The target is a LlaJI family restriction endonuclease from Acinetobacter indicus, or possibly one domain of it.

Target sequence: MIDVTNFHVAWEHILYRRFTNVIDINSRLPKPIFINTLGKSQVAKRLGMRTDIVIEDASKNLLIVLDAKYYEATSIENSPGWSDLVKQFFYEKALEELSEFSDYTIKNGLIFPGKTNVFTEIRMQDQKNSTYLDEKFPPIKCMYCNPFEILQDYLNGKKVCISELITH

Starting minibinder sequence: MSKKDRFLLELLFGALLSIIKKQEKKSSSSKSERKAALKFAFSLLKKAKEYAEKYGMDDDVLDEIEDYIKKNSQ

A model of the two together, with the target as the first chain:
Amino acid sequence: MIDVTNFHVAWEHILYRRFTNVIDINSRLPKPIFINTLGKSQVAKRLGMRTDIVIEDASKNLLIVLDAKYYEATSIENSPGWSDLVKQFFYEKALEELSEFSDYTIKNGLIFPGKTNVFTEIRMQDQKNSTYLDEKFPPIKCMYCNPFEILQDYLNGKKVCISELITH
Amino acid sequence: MSKKDRFLLELLFGALLSIIKKQEKKSSSSKSERKAALKFAFSLLKKAKEYAEKYGMDDDVLDEIEDYIKKNSQ
């Protein structure tokens, strides 16, 4: 009866409506254009970028891109995989190309269902010298939202401003 | 999160989602479709209440979901 797909859909739906200042930006993101051997341009409509949640805080010139995960990220064994990380870094890069946000800082986050925090952020580390590559791969924040509290807030119409939580 | 928490959440989210989808399409969905969605949502809520009672789980959210569904059943 209960389908994992249904939980995932409900989780994303509720989180999309939890935050103030969520904007619809997906139609403005860059799209891949294929060039054939004759030099002709072709578009694959199925390859449009889709982010879960993008929040604009114009008072701070801040964009926040969030992806809501239904897995709990409670240990390294169930932590975000490479494809999830690559997607977040790429969305950040794609948002940087939007001219209307050229003066904006872009922050990244992943949201997991959970009652307690486990990871705080994900950083790319140079394997040779152990330095962090934060300039080219800004840290991705990890946030844990108690699903019971999120559900209760949704039912009460409560929204939160997340920009204060992620800027640190 | 425990397996019991996860199962209870799936029932609650499922019930809520069935109502949200029909509410968002209220002008385009038939009265019988909305009535079926409501009946399904209450069946999941009943299971959620039975499960929560069986394992002694907090039920504040259960009452709030029930109220939400009743309020949005029109």

All structures and binding effects described here are computed, not measured, and may be mistaken.

The first mutant combines Leu17Val, Glu24Asp, Lys47His and Glu64Arg, and is predicted to bind far worse than the starting design. Originally, binder Leu17 rests against target Val9 and Ala10, Glu24 forms a salt bridge with target Arg17, Lys47 grazes target Met1, and Glu64 hydrogen-bonds to target Gln152. Shorter side chains at 17 and 24 might fall short of their partners, but the mutant cannot be placed reliably, so the cause is uncertain. The starting sequence remains the working design.

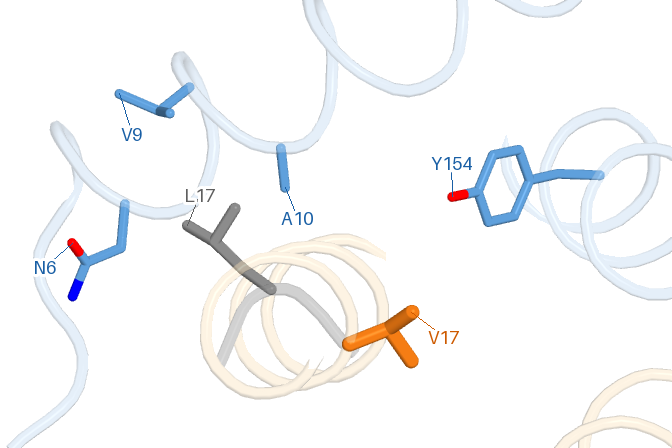
Leu17Val, overlaid on the earlier pose near target Asn6, Val9, Ala10 and Tyr154, with the old side chain gray, the new one orange and target residues blue. The close-ups each come from a single predicted structure, whose polar contacts are dashed; the text follows the consensus of the predictions, so the two can differ.

With Glu10Ile and Glu24Gln, predicted binding is worse. Binder Glu10 lies against target Ile2 and Phe7, whereas isoleucine keeps only Ile2. Uncharged Gln24 gives up the salt bridge to target Arg17 and merely brushes His13. Binder Arg6 also loses target Phe7 and its hydrogen bond to the Tyr70 backbone, while binder Leu16 leaves target Ile14. Neither substitution is kept.

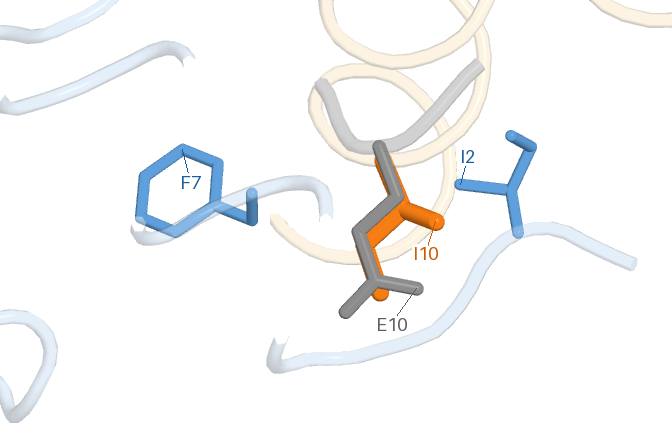
Glu10Ile beside target Ile2 and Phe7.

Arg6Ile, Glu10Leu, Phe13Asp and Leu44Val together are predicted to bind far worse, and yield no dependable model of the complex. In the working design, binder Phe13 sits in a hydrophobic pocket of target Phe7, Ala10, Trp11, Ile14 and Leu151, where a charged aspartate would probably be costly to bury. Isoleucine at 6 cannot reproduce the arginine's salt bridge to target Glu72. The contacts of binder Glu10 with target Ile2 and Phe7, and of Leu44 with target Met1, are also at stake. All four substitutions are dropped.

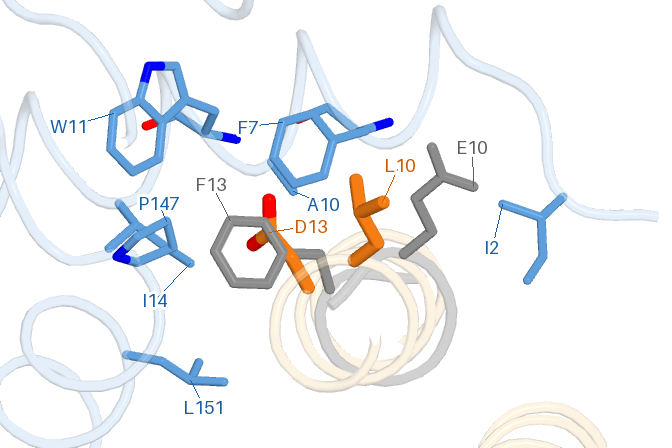
Phe13Asp and Glu10Leu, overlaid on the earlier pose among target Ile2, Phe7, Ala10, Trp11, Ile14, Pro147 and Leu151.

A mutant carrying Phe13Tyr, Leu17Tyr, Ile20Leu and Lys21Glu is predicted to bind better. Binder Tyr13 retains the phenylalanine's pocket contacts and reaches target Pro147, hydrogen-bonding to its backbone. Tyr17 extends the leucine's coverage of target Val9 and Ala10 to His13. Leu20 keeps target Tyr154 but leaves His13, and Glu21 loses the lysine's faint contact with target Val9. Elsewhere, binder Phe40 gains target Val4, while Leu11 and Glu64 ease away from target Ile2 and Gln152. The tyrosines plausibly help by adding surface and a hydrogen bond, though neither is tested alone. This becomes the working design.

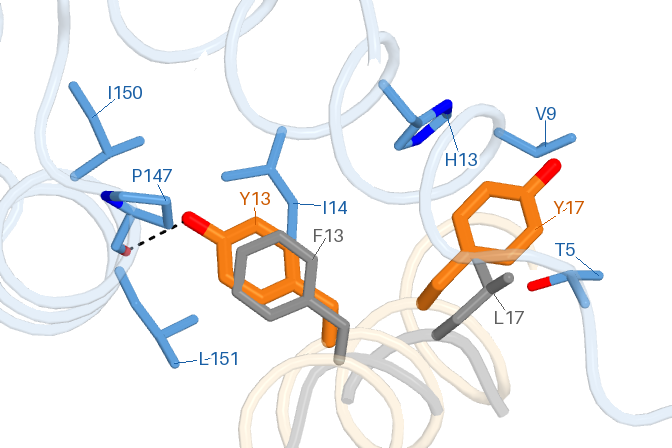
Phe13Tyr and Leu17Tyr with target Thr5, Val9, His13, Ile14, Pro147, Ile150 and Leu151.

Tyr17Thr with Leu20Glu is predicted to bind worse. The small threonine still touches target Ala10 and His13 but no longer reaches Val9, and binder Phe40 loses target Val4. Glu20 stays against target Tyr154 and adds a hydrogen bond to it. That bond apparently does not repay the loss of hydrophobic surface at the two positions, and the pair is discarded.

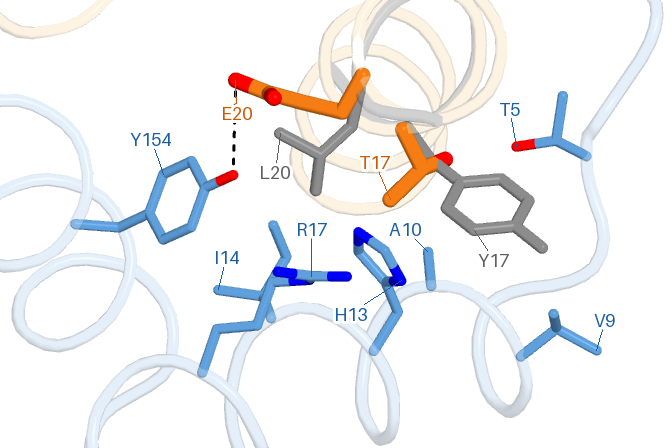
Tyr17Thr and Leu20Glu near target Thr5, Val9, Ala10, His13, Ile14, Arg17 and Tyr154.

Glu24Gln on its own leaves predicted binding about the same. The salt bridge to target Arg17 gives way to glancing contacts with Arg17 and His13, and binder Phe40 again loses target Val4. The ion pair seems to contribute little, as is common where water competes for the charges. This points to Glu10Ile as the likelier liability in the earlier pairing, although the background now differs. The working design keeps Glu24.

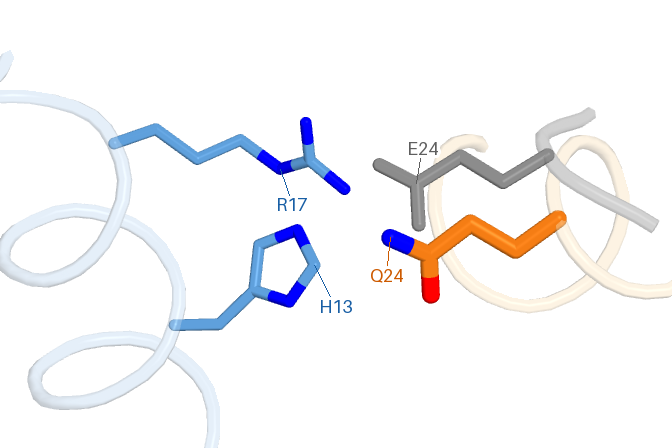
Glu24Gln with target His13 and Arg17, the old binder overlaid on the new pose.

For Lys22Arg with Ala37Glu, the prediction is far worse binding, with no trustworthy placement on the target. Neither original binder residue touches the target consistently, so the contacts do not explain the result. A glutamate in place of a small alanine might disturb how the binder's own helices fit together. Both substitutions are left behind.

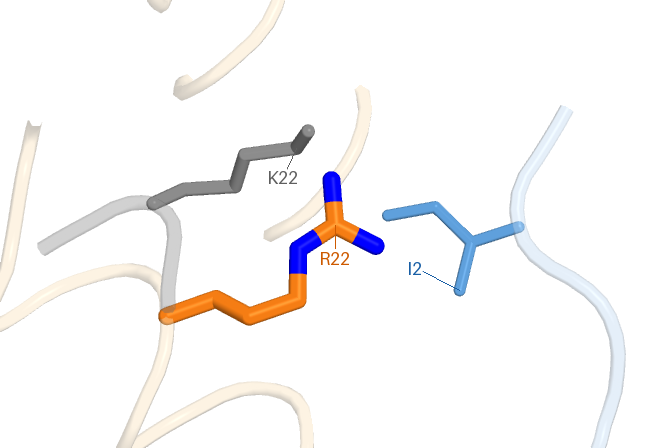
Lys22Arg, overlaid on the earlier pose, with target Ile2.

Combining Gly14Asn and Ile65Leu gives a mutant predicted to bind better. Binder Gly14 has no lasting target contact, whereas asparagine reaches target Asn6. In the third helix, Leu65 keeps target Leu155 but lets go of Leu151. Binder Glu64 settles back against target Gln152, and Phe40 loses target Val4. The gain could come from the new polar contact or from steadier helices, since both new residues favor a helix more than those they replace. The pair enters the working design.

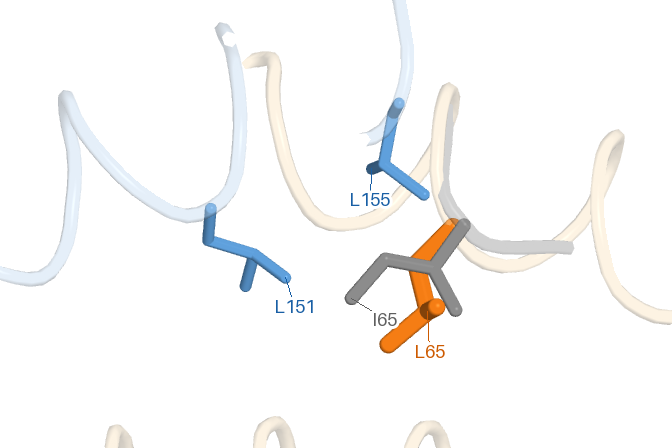
Ile65Leu beside target Leu151 and Leu155.

Phe7Met, Leu12Arg, Leu20Phe and Tyr68Glu produce far worse predicted binding. Binder position 7 stays off the target. Phe20 spreads from target Tyr154 to His13, Ile14 and Arg17, and Glu68 keeps target Leu155 while adding a hydrogen bond to Tyr154. Arg12, however, brings a charge to target Leu151, where leucine offered a hydrophobic match. The binder's N-terminal end also loosens: Met1 leaves target Pro147, Asp5 loses its salt bridge to target Lys115, and Leu8 leaves target Phe148. Local gains seem to be outweighed by poorer seating of the first helix, and nothing is retained.

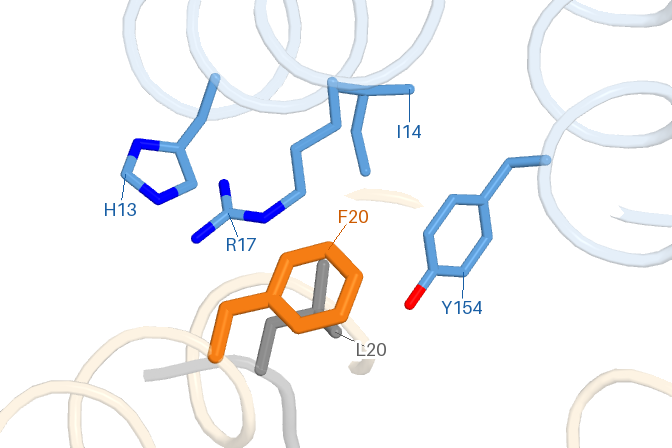
Leu20Phe with target His13, Ile14, Arg17 and Tyr154.

The mutant with Leu12Ile and Leu20Ile is predicted to bind far worse, and its position on the target is unresolved. The binder's leucines contact target Leu151 and Tyr154, respectively. Isoleucine is just as hydrophobic but branches closer to the backbone, which can spoil a close fit in a helix. Because the starting design accommodates Ile20, suspicion falls more on position 12, or on the combination. Both leucines stay.

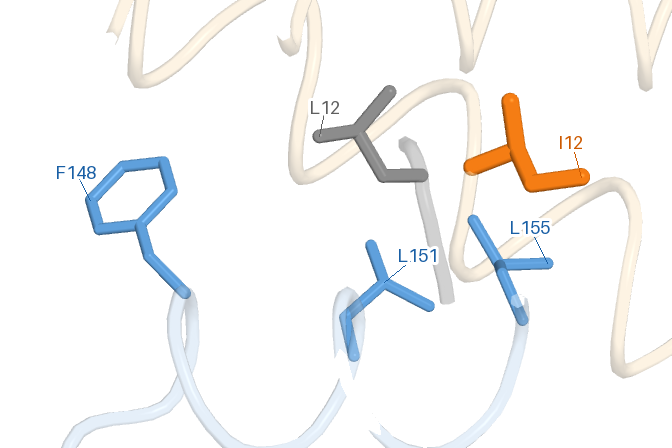
Leu12Ile near target Phe148, Leu151 and Leu155.

Glu10Lys alone is predicted to bind far worse, leaving no credible binding arrangement. In the working design, binder Glu10 lies along target Val4 and Phe7 with no salt bridge to the target, so those contacts do not readily explain so large an effect. One possibility is that glutamate steadies binder Arg6, a helical turn away, whereas lysine would repel it. Glu10 is kept.

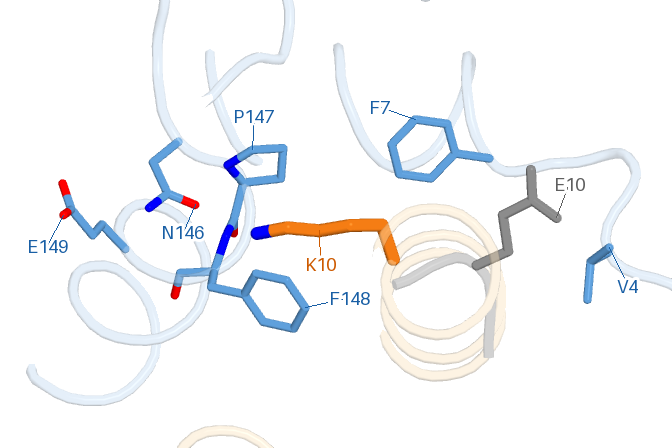
Glu10Lys, overlaid on the earlier pose, with target Val4, Phe7, Asn146, Pro147, Phe148 and Glu149.

Pairing Glu10Asp with Asn14Gln also gives far worse predicted binding and no reliable complex. Each substitution preserves the functional group but shifts it by one carbon. Binder Asp10 may be too short to lie along target Val4 and Phe7, and Gln14 too long to fit beside target Asn6. Reach may therefore matter as well as charge, although the two effects cannot be separated. The working design is unchanged.

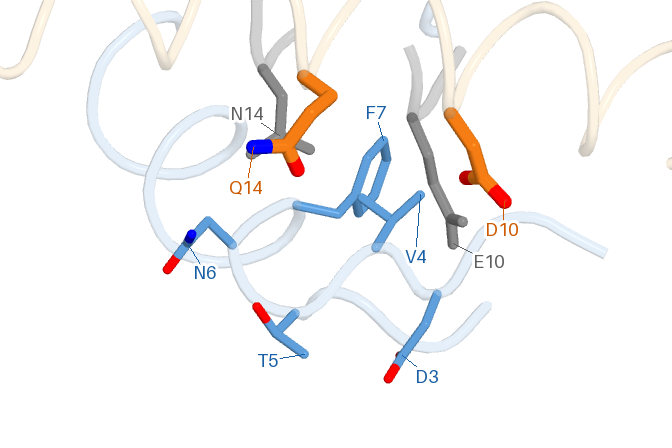
Asn14Gln and Glu10Asp beside target Asp3, Val4, Thr5, Asn6 and Phe7.

With Leu9Ala, the binder is predicted to bind better. Alanine touches target Pro147 and Phe148 just as leucine does, and binder Leu12 now reaches Phe148 too. The smaller side chain probably lets the first helix nestle closer to this ridge of the target while keeping a strong helical preference. Ala9 joins the working design.

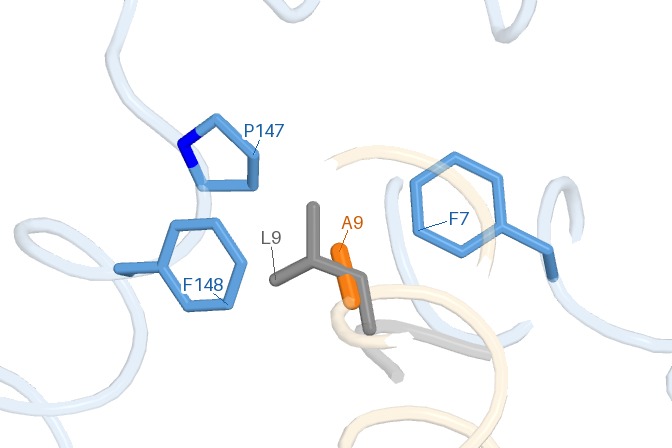
Leu9Ala with target Phe7, Pro147 and Phe148.

Tyr13Gly, Tyr17Phe, Tyr51His and Glu64Leu make a mutant predicted to bind far worse. Binder Tyr13 fills the hydrophobic pocket and, in the working design, hydrogen-bonds to the backbones of target Pro147 and Leu151. Glycine only skims target Ala10, Ile14 and Leu151, and neighboring binder Leu12 loses Leu151. Phe17 preserves the tyrosine's contacts, and position 51 remains off the target. Leu64 trades the hydrogen bond to target Gln152 for nonpolar contact extending to Leu155 and Asn156. The emptied pocket is the most likely cause, though it is not isolated, and the set is rejected.

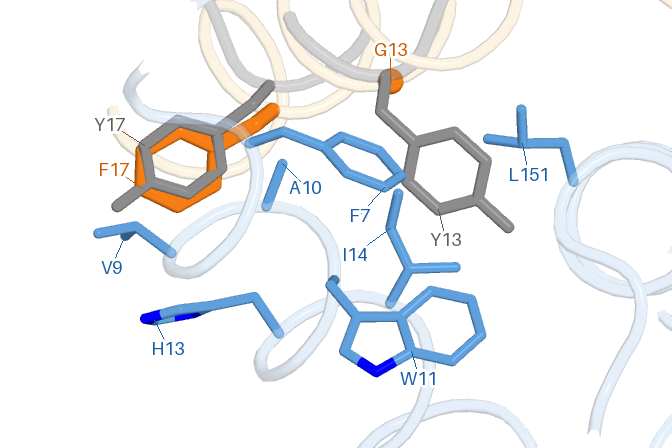
Tyr13Gly and Tyr17Phe among target Phe7, Val9, Ala10, Trp11, His13, Ile14 and Leu151.

Predicted binding is far worse with Leu44Phe and Tyr68Phe, which leave the binder without a well-defined place on the target. In the working design, binder Leu44 only grazes target Ile2, and Tyr68 leans on target Leu155, a contact phenylalanine should be able to keep. The interface offers no clear explanation, though a bulky ring at 44 could crowd the binder's core. Neither substitution is adopted.

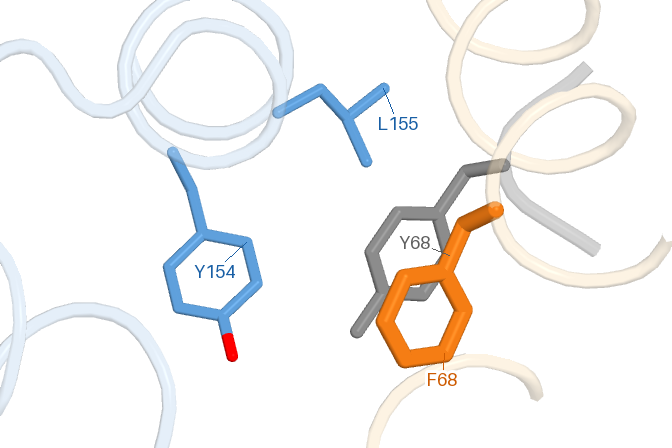
Tyr68Phe, overlaid on the earlier pose, beside target Tyr154 and Leu155.

Ser27Lys makes essentially no difference to predicted binding. This binder loop position has no sustained target contact with either side chain. Elsewhere, binder Asp59 gains target Phe148, and Tyr13 loses its hydrogen bond to the target Leu151 backbone. The working design keeps Ser27.

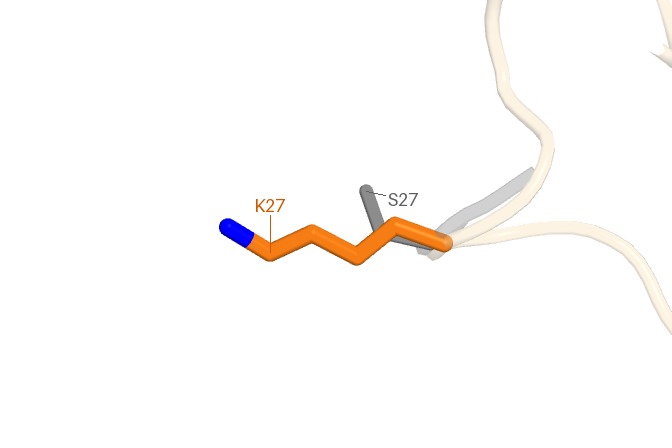
Ser27Lys, with no target residue close enough to be drawn.

The best design overall carries Leu9Ala, Phe13Tyr, Gly14Asn, Leu17Tyr, Ile20Leu, Lys21Glu and Ile65Leu. It is predicted to bind far better than the starting design, with a confidently modelled interface.

Final sequence: MSKKDRFLAELLYNALYSILEKQEKKSSSSKSERKAALKFAFSLLKKAKEYAEKYGMDDDVLDELEDYIKKNSQ

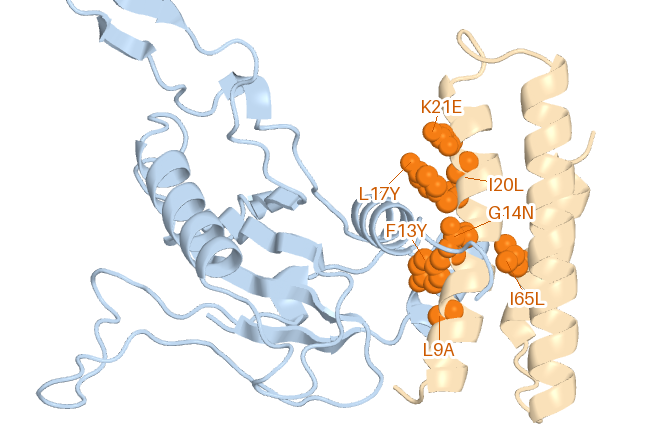
The whole final complex, with the target pale blue, the binder pale orange and side chains that differ from the start as orange spheres.

The predictions favor a binder whose first helix is anchored by an aromatic residue at position 13. Tyrosine suits it, filling the pocket of target Phe7, Ala10, Trp11, Ile14 and Leu151 while hydrogen-bonding to the backbone at Pro147 and Leu151. Around this anchor, the favored arrangement has a small alanine at 9 against target Pro147 and Phe148, leucine at 12 against Phe148 and Leu151, an aromatic ring at 17 across Val9, Ala10 and His13, and leucines at 16 and 20 against Tyr154. Binder Val61, Leu65 and Tyr68 extend the cover over target Leu151 and Leu155. Of these choices, only Ala9 is tested in isolation.

At the polar margins, the models favor binder Glu10 beside target Phe7 and Asn14 hydrogen-bonded to the backbone of target Val4 and Asn6. They also retain the links from binder Asp5, Arg6 and Glu64 to target Lys115, Glu72 and Gln152, respectively, whereas the salt bridge from binder Glu24 appears dispensable. The predictions argue against lysine at 10 and, less directly, against any other replacement tried there, emptying or charging the pocket at 13, charge or early branching at 12, and small or charged residues at 17 and 20.